The starting design is a 64-residue minibinder with three helices, set against Mini-ribonuclease 3 from Cyanophyceae. Its structures are predictions, and every statement about binding is inferred from them rather than measured.

Target: MTPQTHQTNYFDSEVEFFSVVGGLHNLPPLEQISPAGLAYIGDAVYELYVRLYYLLPQKNISDYHQLVVSEVRAENQAQQLEALLPNLTESELQIVKRGRNAATKRPRRLSAKIYQQATSLETLIGYLFLRDRDRLQSLLLSLQERQSSDNS

Starting binder: QKKESFFDFDELKYFLYEKLKRKGKLSPKELKIIFAYILEQFPEDSEERKKFAKFAKFVLKKLQ

The two are predicted to dock like this:
Amino acid sequence: MTPQTHQTNYFDSEVEFFSVVGGLHNLPPLEQISPAGLAYIGDAVYELYVRLYYLLPQKNISDYHQLVVSEVRAENQAQQLEALLPNLTESELQIVKRGRNAATKRPRRLSAKIYQQATSLETLIGYLFLRDRDRLQSLLLSLQERQSSDNS
Amino acid sequence: QKKESFFDFDELKYFLYEKLKRKGKLSPKELKIIFAYILEQFPEDSEERKKFAKFAKFVLKKLQ
């Protein structure tokens, strides 16, 4: 028996992290994150996905930027949510509804419907990223396959 | 089956940090919940989980 205290190897960071956040075994309900908070995370996750999708084949910076911007703009996100609706589960539809109902500070240039739909897509993406990333990947792949079919 | 199926972990951390630097977008409570849910998606004792926990601790400390 070594006399030293049991030395945690290189790093026991999840234990240290959960001691800071109040418990490893008691995840707070995901509903404690506001729909706006979920949309904020979803915005980041979707942008990263789109950037990785268009990374290859190599193209000049301007073309790459335009592809990413056109994909992540609110008008496209609204169309993408509309395309997803028939395939969403009932729980996913409730998340979309929560995101739409929380989307109240609309930029003047966007219609209320487009803003609400775009925000709802981001809320759903944020929710699935935290709850069920395999489901998220399936949904995102279906959107990209649909766009590729339209372009070929 | 695979975390590879979605994101490179280092790129995810970069994007999260850039987004989270803006104070007031997520409360500290919401951020702790988000990080907890992300950690639970990694296999226990995986190197990726340990790296993310380090990142999460850094971000929470930085945003105080």
């Amino acid at each position: 028996m070594t006399p030293q205290t049991h030395q945690t190897n290189y790093f026991d960071s999840e234990v240290e992290f959960f001691s800071v956040v109040g418990g490893l075994h008691n995840l707070p309900p995901l509903e404690q994150i506001s729909p706006a908070g979920l949309a904020y995370i979803g915005d980041a996750v979707y942008e990263l996905y789109v950037r990785l999708y268009y990374l290859l084949p190599q193209k000049n910076i301007s073309d790459y930027h335009q592809l990413v911007v056109s994909e992540v703009r609110a008008e496209n996100q609204a169309q993408q949510l509309e395309a997803l609706l028939p395939n969403l589960t009932e729980s996913e539809l409730q998340i979309v509804k929560r995101g739409r109902n929380a989307a109240t500070k609309r930029p003047r240039r966007l219609s209320a419907k487009i803003y609400q739909q775009a925000t709802s897509l981001e809320t759903l993406i944020g929710y699935l990223f935290l709850r069920d990333r395999d489901r998220l990947q399936s949904l995102l792949l279906s959107l990209q396959e649909r766009q590729s079919s339209d372009n070929s | 089956q695979k975390k590879e199926s979605f994101f490179d972990f280092d790129e995810l951390k970069y994007f999260l940090y850039e987004k989270l630097k803006r104070k007031g977008k997520l409360s500290p409570k919401e951020l702790k919940i988000i990080f907890a849910y992300i950690l639970e998606q990694f296999p226990e004792d995986s190197e990726e989980r340990k790296k993310f926990a380090k990142f999460a601790k850094f971000v929470l400390k930085k945003l105080q």

The binder's opening loop and helix 1 cover a hydrophobic patch around target L48 and F129, while binder K19 pairs with the acidic target residues D43 and E47. Helix 2 runs past target I33, I41 and L130. Helix 3 lies along the target helix that carries E14, E16 and F17. This design is the first lead, and each round makes one or two swaps in the current lead.

The first round, F15L/K50I, is predicted to boost binding greatly. In helix 1, F15 lies against target E47, L48 and R51, whereas the smaller leucine sits against A44, E47 and L48. Nearby, binder E11 gains a salt bridge to target R51, and binder L16 meets target Y40, suggesting that helix 1 settles better without the ring. In helix 3, K50 only grazes the target, and isoleucine finds no lasting contact here. The effects cannot be separated, and both swaps are carried forward.

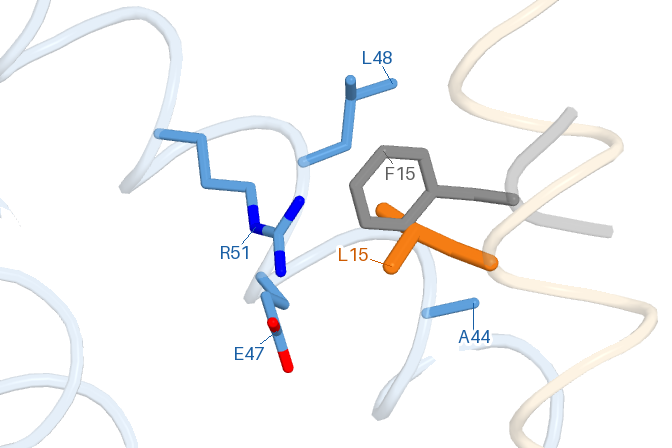
F15L beside target A44, E47, L48 and R51, with the old side chain gray, the new one orange and target residues blue. Dashes in these pictures mark polar contacts in a single prediction; the text follows the consensus of the predictions, so the two can differ.

With L31Y/I34Q, predicted binding is far weaker. Both sites are in helix 2, where L31 touches target Y40 and I34 rests on target I33, G37 and I41. The variant cannot be placed with confidence, so its contacts are unknown. A polar amide on that nonpolar surface is a plausible cause, though the bulkier tyrosine may contribute.

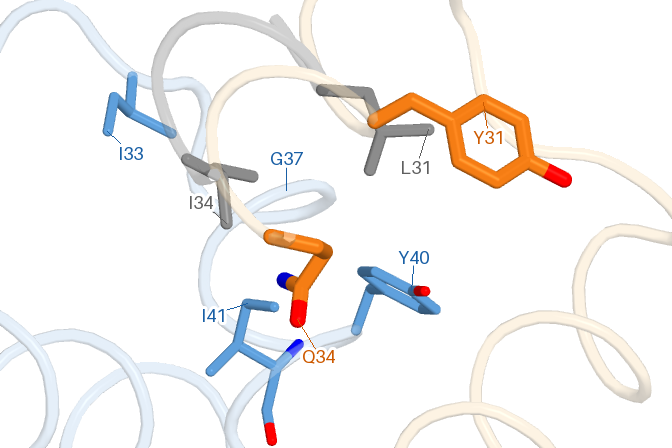
L31Y/I34Q laid onto the earlier pose, near target I33, G37, Y40 and I41.

L16F/E40L ranks far lower than the current lead. In helix 1, L16 contacts target Y40 and A44, and its backbone hydrogen-bonds to Y40. Phenylalanine meets I41 and A44 instead, and the binder shifts. In helix 2, leucine at 40 gains contact with target L24 and L27, where glutamate had only glancing contacts. The large ring may unseat helix 1, but neither swap is tested alone.

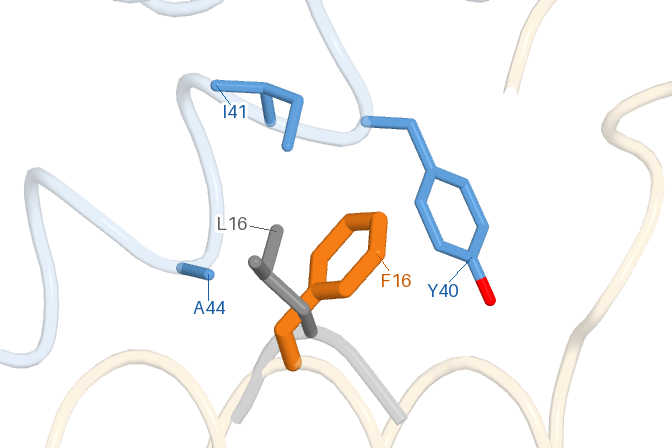
L16F with target Y40, I41 and A44.

K25E/Y37M leaves predicted binding about the same, so the lead stands. The loop swap removes a positive charge near target K105 without making a stable contact. In helix 2, methionine loses the tyrosine's hydrogen bond to the backbone of target P28, but still covers target L27, L30 and L130 and adds I33. Hydrophobic coverage may matter more here than that bond.

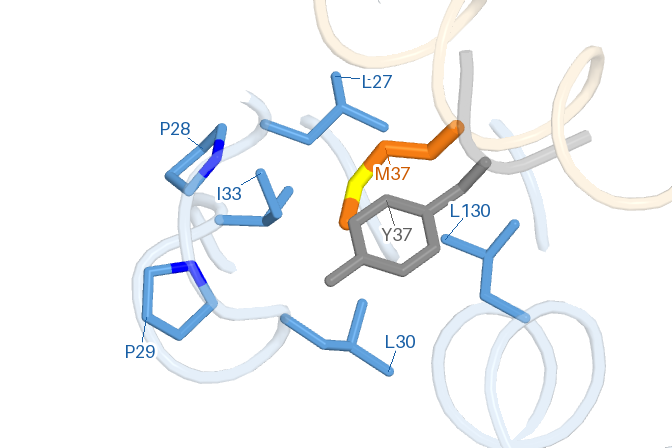
Y37M among target L27, P28, L30, I33 and L130.

The calculation strongly disfavors Y37L/R49Y. Leucine at 37 retains target L27 and L130 but loses L30 and the bond to P28. In helix 3, R49 forms a salt bridge with target E14, while the uncharged tyrosine finds no regular partner. The binder moves, and its L39 and A56 come off target F17. Either swap could be responsible.

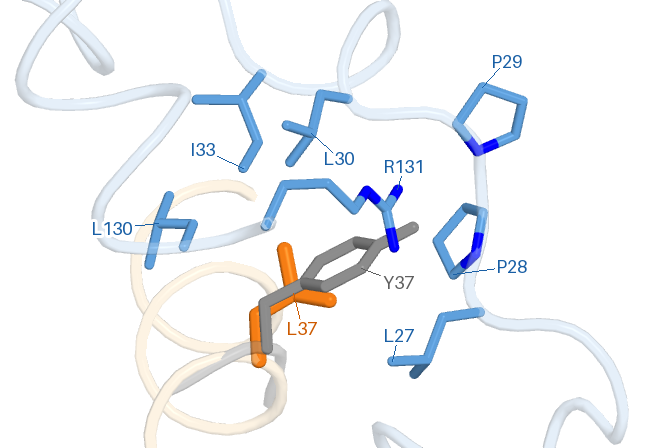
Y37L with target L27, P28, L30, I33 and L130.

E30V/K32A is predicted to destabilize the complex severely. Early in helix 2, E30 hydrogen-bonds to the backbone and side chain of target S34, and K32 lies across target V20 and V21. Valine's side chain cannot form such bonds, and alanine lacks lysine's reach. Either loss might explain the result, but no reliable pose is available to check.

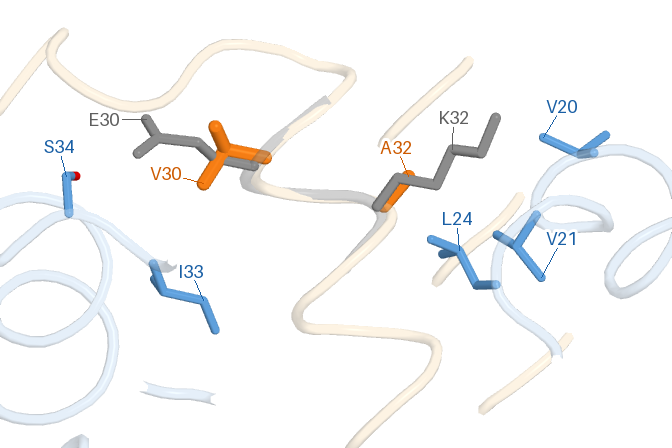
E30V/K32A superimposed on the earlier pose, with target V20, V21, L24, I33 and S34.

I34R, made alone, is predicted to diminish binding sharply. A long, charged side chain replaces the isoleucine facing target I33, G37 and I41, and again the binder's placement is uncertain. Together with the glutamine round, this suggests that the site needs a nonpolar residue, since it offers little to repay a polar group for leaving water.

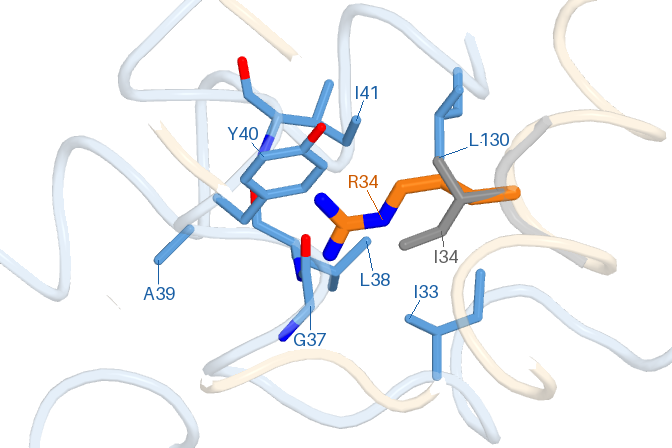
I34R laid onto the earlier pose, facing target I33, G37, I41 and L130.

L26V ranks higher and becomes the current lead. In the loop between helices 1 and 2, leucine touches target G37 and Y40, while the shorter valine keeps only Y40. Farther away, binder F6 gains target Y49 and loses L136, and binder F7 gains target V45 and L136. The local contacts do not explain the improvement, which may come from a subtle reseating.

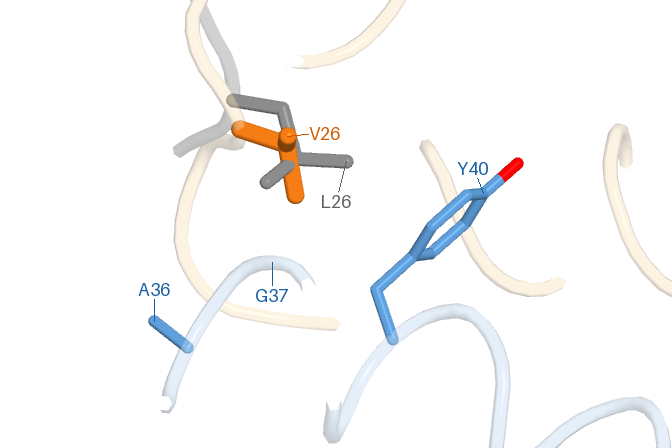
L26V near target A36, G37 and Y40.

Predicted binding is stronger with K23H/I34L, and both swaps join the lead. Loop residue K23 forms salt bridges with target D43 and E122. Histidine gives these up, but hydrogen-bonds to D43 and leans on target Y40. At 34, leucine keeps target G37 and I41 and lets go of target I33. Neither swap can claim the gain alone, although position 34 evidently accepts another aliphatic shape.

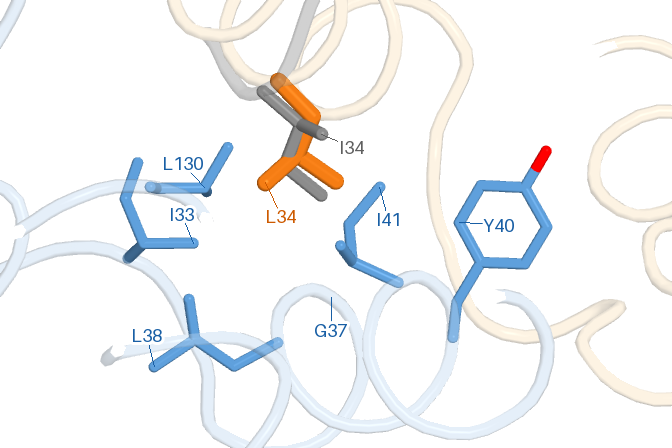
I34L with target I33, G37, I41 and L130.

L20F/L60I is disfavored by the calculation. Position 20 in helix 1 touches target Y40 before and after, and position 60 in helix 3 likewise stays on target F17. Elsewhere, binder E30 loses target I33, and binder K57 loses its salt bridge to target E16. Keeping the same hydrophobic partners does not guarantee an equally good fit.

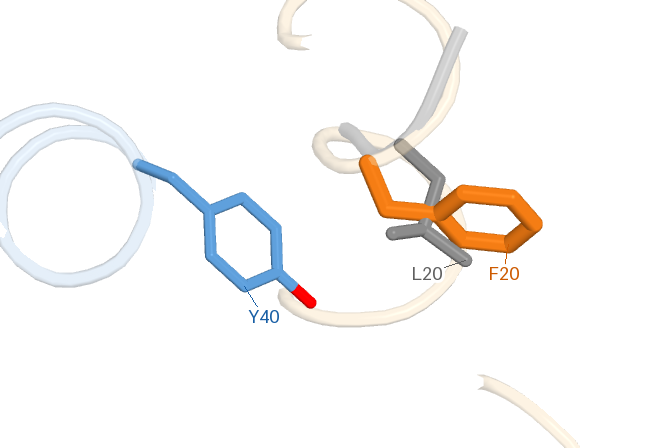
L20F beside target Y40.

K25D makes no appreciable difference to the ranking and is not kept. Lysine in this loop only brushes target K105, and aspartate only brushes A36 and K105. Reversing a charge next to a target lysine looks attractive, but the pair is probably too loosely associated to matter.

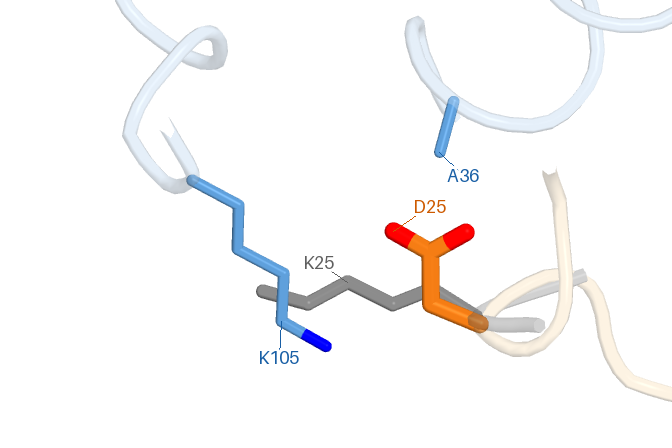
K25D near target A36 and K105.

For R49F, predicted binding is much weaker. The salt bridge to target E14 disappears, and phenylalanine makes no lasting contact in its place. The pose changes, separating binder L39 from target F17 and binder K19 from target Y40. This isolated swap suggests that the charge pair helps position the whole binder, and that losing R49 could account for the Y37L/R49Y result as well.

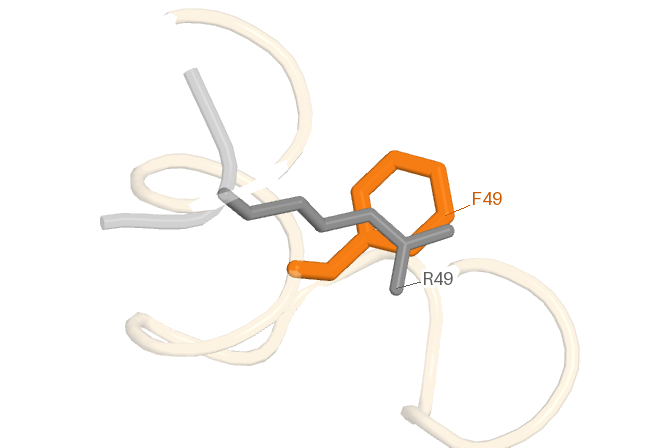
R49F with the old binder laid onto the new pose, and no target residue near enough to draw.

E11Q/E40K ranks about level with the current lead, which stays. Glutamine at 11 in helix 1 keeps target L48 but drops the salt bridge to target R51. At 40, glutamate rests on target L24, while lysine just skims L24 and L27. Unless the swaps offset each other, neither acidic group contributes much, so salt bridges seem to differ widely in value.

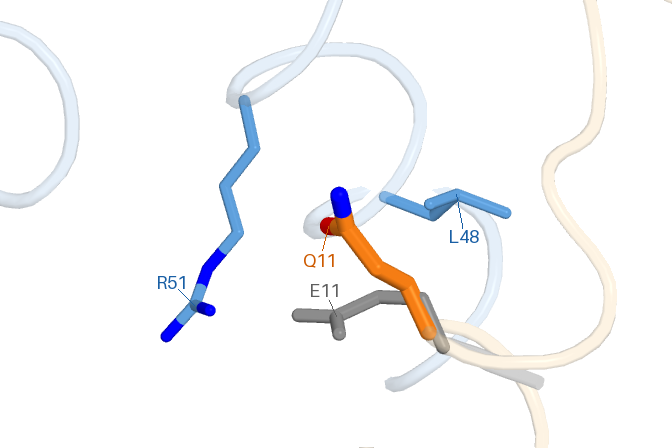
E11Q with target L48 and R51.

L20F/E30D is predicted to diminish binding. Phenylalanine again stays on target Y40. Aspartate at 30 preserves the hydrogen bonds to target S34 and the contact with target I33, though the shorter side chain no longer nestles against S34. L20F is shared with an earlier disfavored pair, which makes it a suspect without settling the matter.

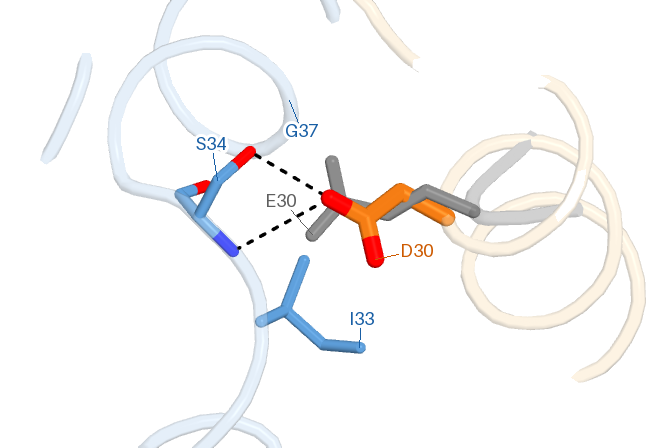
E30D beside target I33, S34 and G37.

With K25D/K51E, predicted binding is essentially unchanged, and neither swap is retained. Aspartate at 25 again lies at the fringe of target A36 and K105. Position 51 in helix 3 has no persistent target partner with either charge, which probably explains its tolerance.

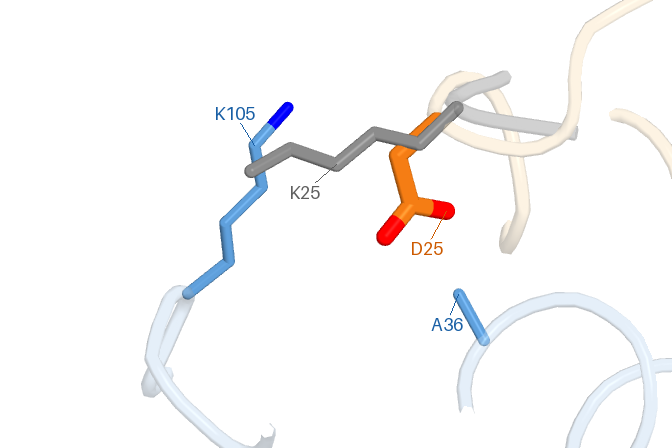
K25D alongside target A36 and K105.

L20F by itself ranks lower. Both side chains contact target Y40, and binder E30 loses its contact with target I33. The swap is therefore unfavorable alone, so the earlier pairs are not evidence against L60I or E30D. The contacts give no clear cause, though a rigid ring may fit beside Y40 less well than leucine.

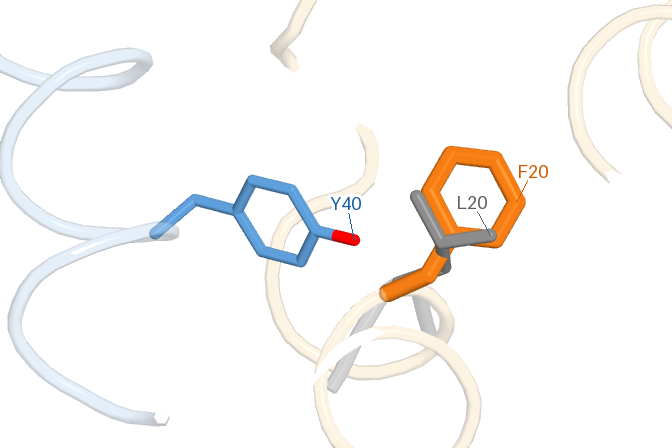
L20F against target Y40.

A36G is neither favored nor disfavored by the calculation, and alanine stays. Its methyl group in helix 2 touches target F17 and L27, whereas glycine has only marginal contact with V21 and L27. That small contact seems dispensable, even though glycine generally makes helices less stable.

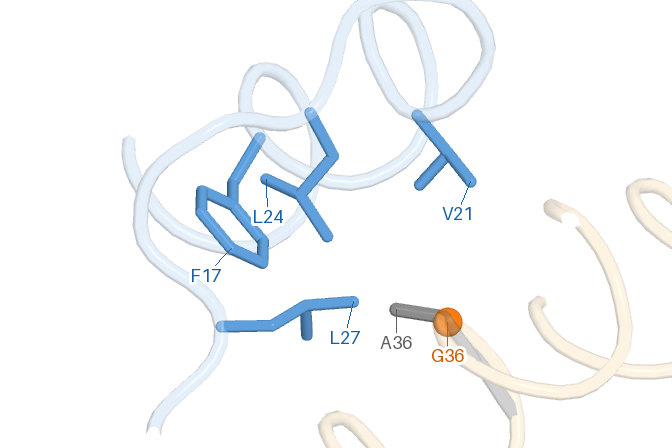
A36G among target F17, V21, L24 and L27.

The best design overall carries F15L/K23H/L26V/I34L/K50I. It ranks far higher than the start, and its interface is predicted with confidence.

Final binder: QKKESFFDFDELKYLLYEKLKRHGKVSPKELKILFAYILEQFPEDSEERIKFAKFAKFVLKKLQ

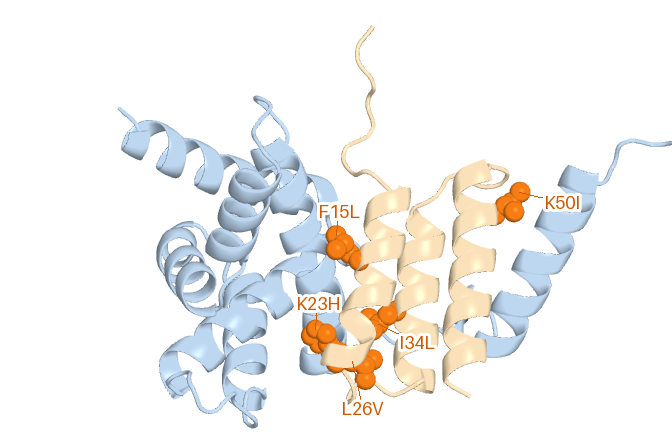
The final complex, with the target pale blue, the binder pale orange and side chains that differ from the start as orange spheres.

Against this target, the predictions favor moderately sized aliphatic side chains along the target helix running from G37 to R51. That means leucine at binder positions 15, 16, 20 and 34 and valine at 26, with H23 and K19 meeting the target's acidic D43 and E47. The evidence at 15, 16 and 23, and for leucine over isoleucine at 34, comes from paired swaps. Phenylalanine is best avoided at 20 and probably at 16, as are charged and probably polar residues at 34.

Around this core, the predictions favor arginine at 49 to pair with target E14, and a long hydrophobic residue, tyrosine or methionine, at 37. They also support keeping a hydrogen-bond acceptor at 30 for target S34 together with K32 over target V20 and V21, although those roles are not separated. Charge changes at binder positions 11, 25, 40 and 51 offer little predicted gain.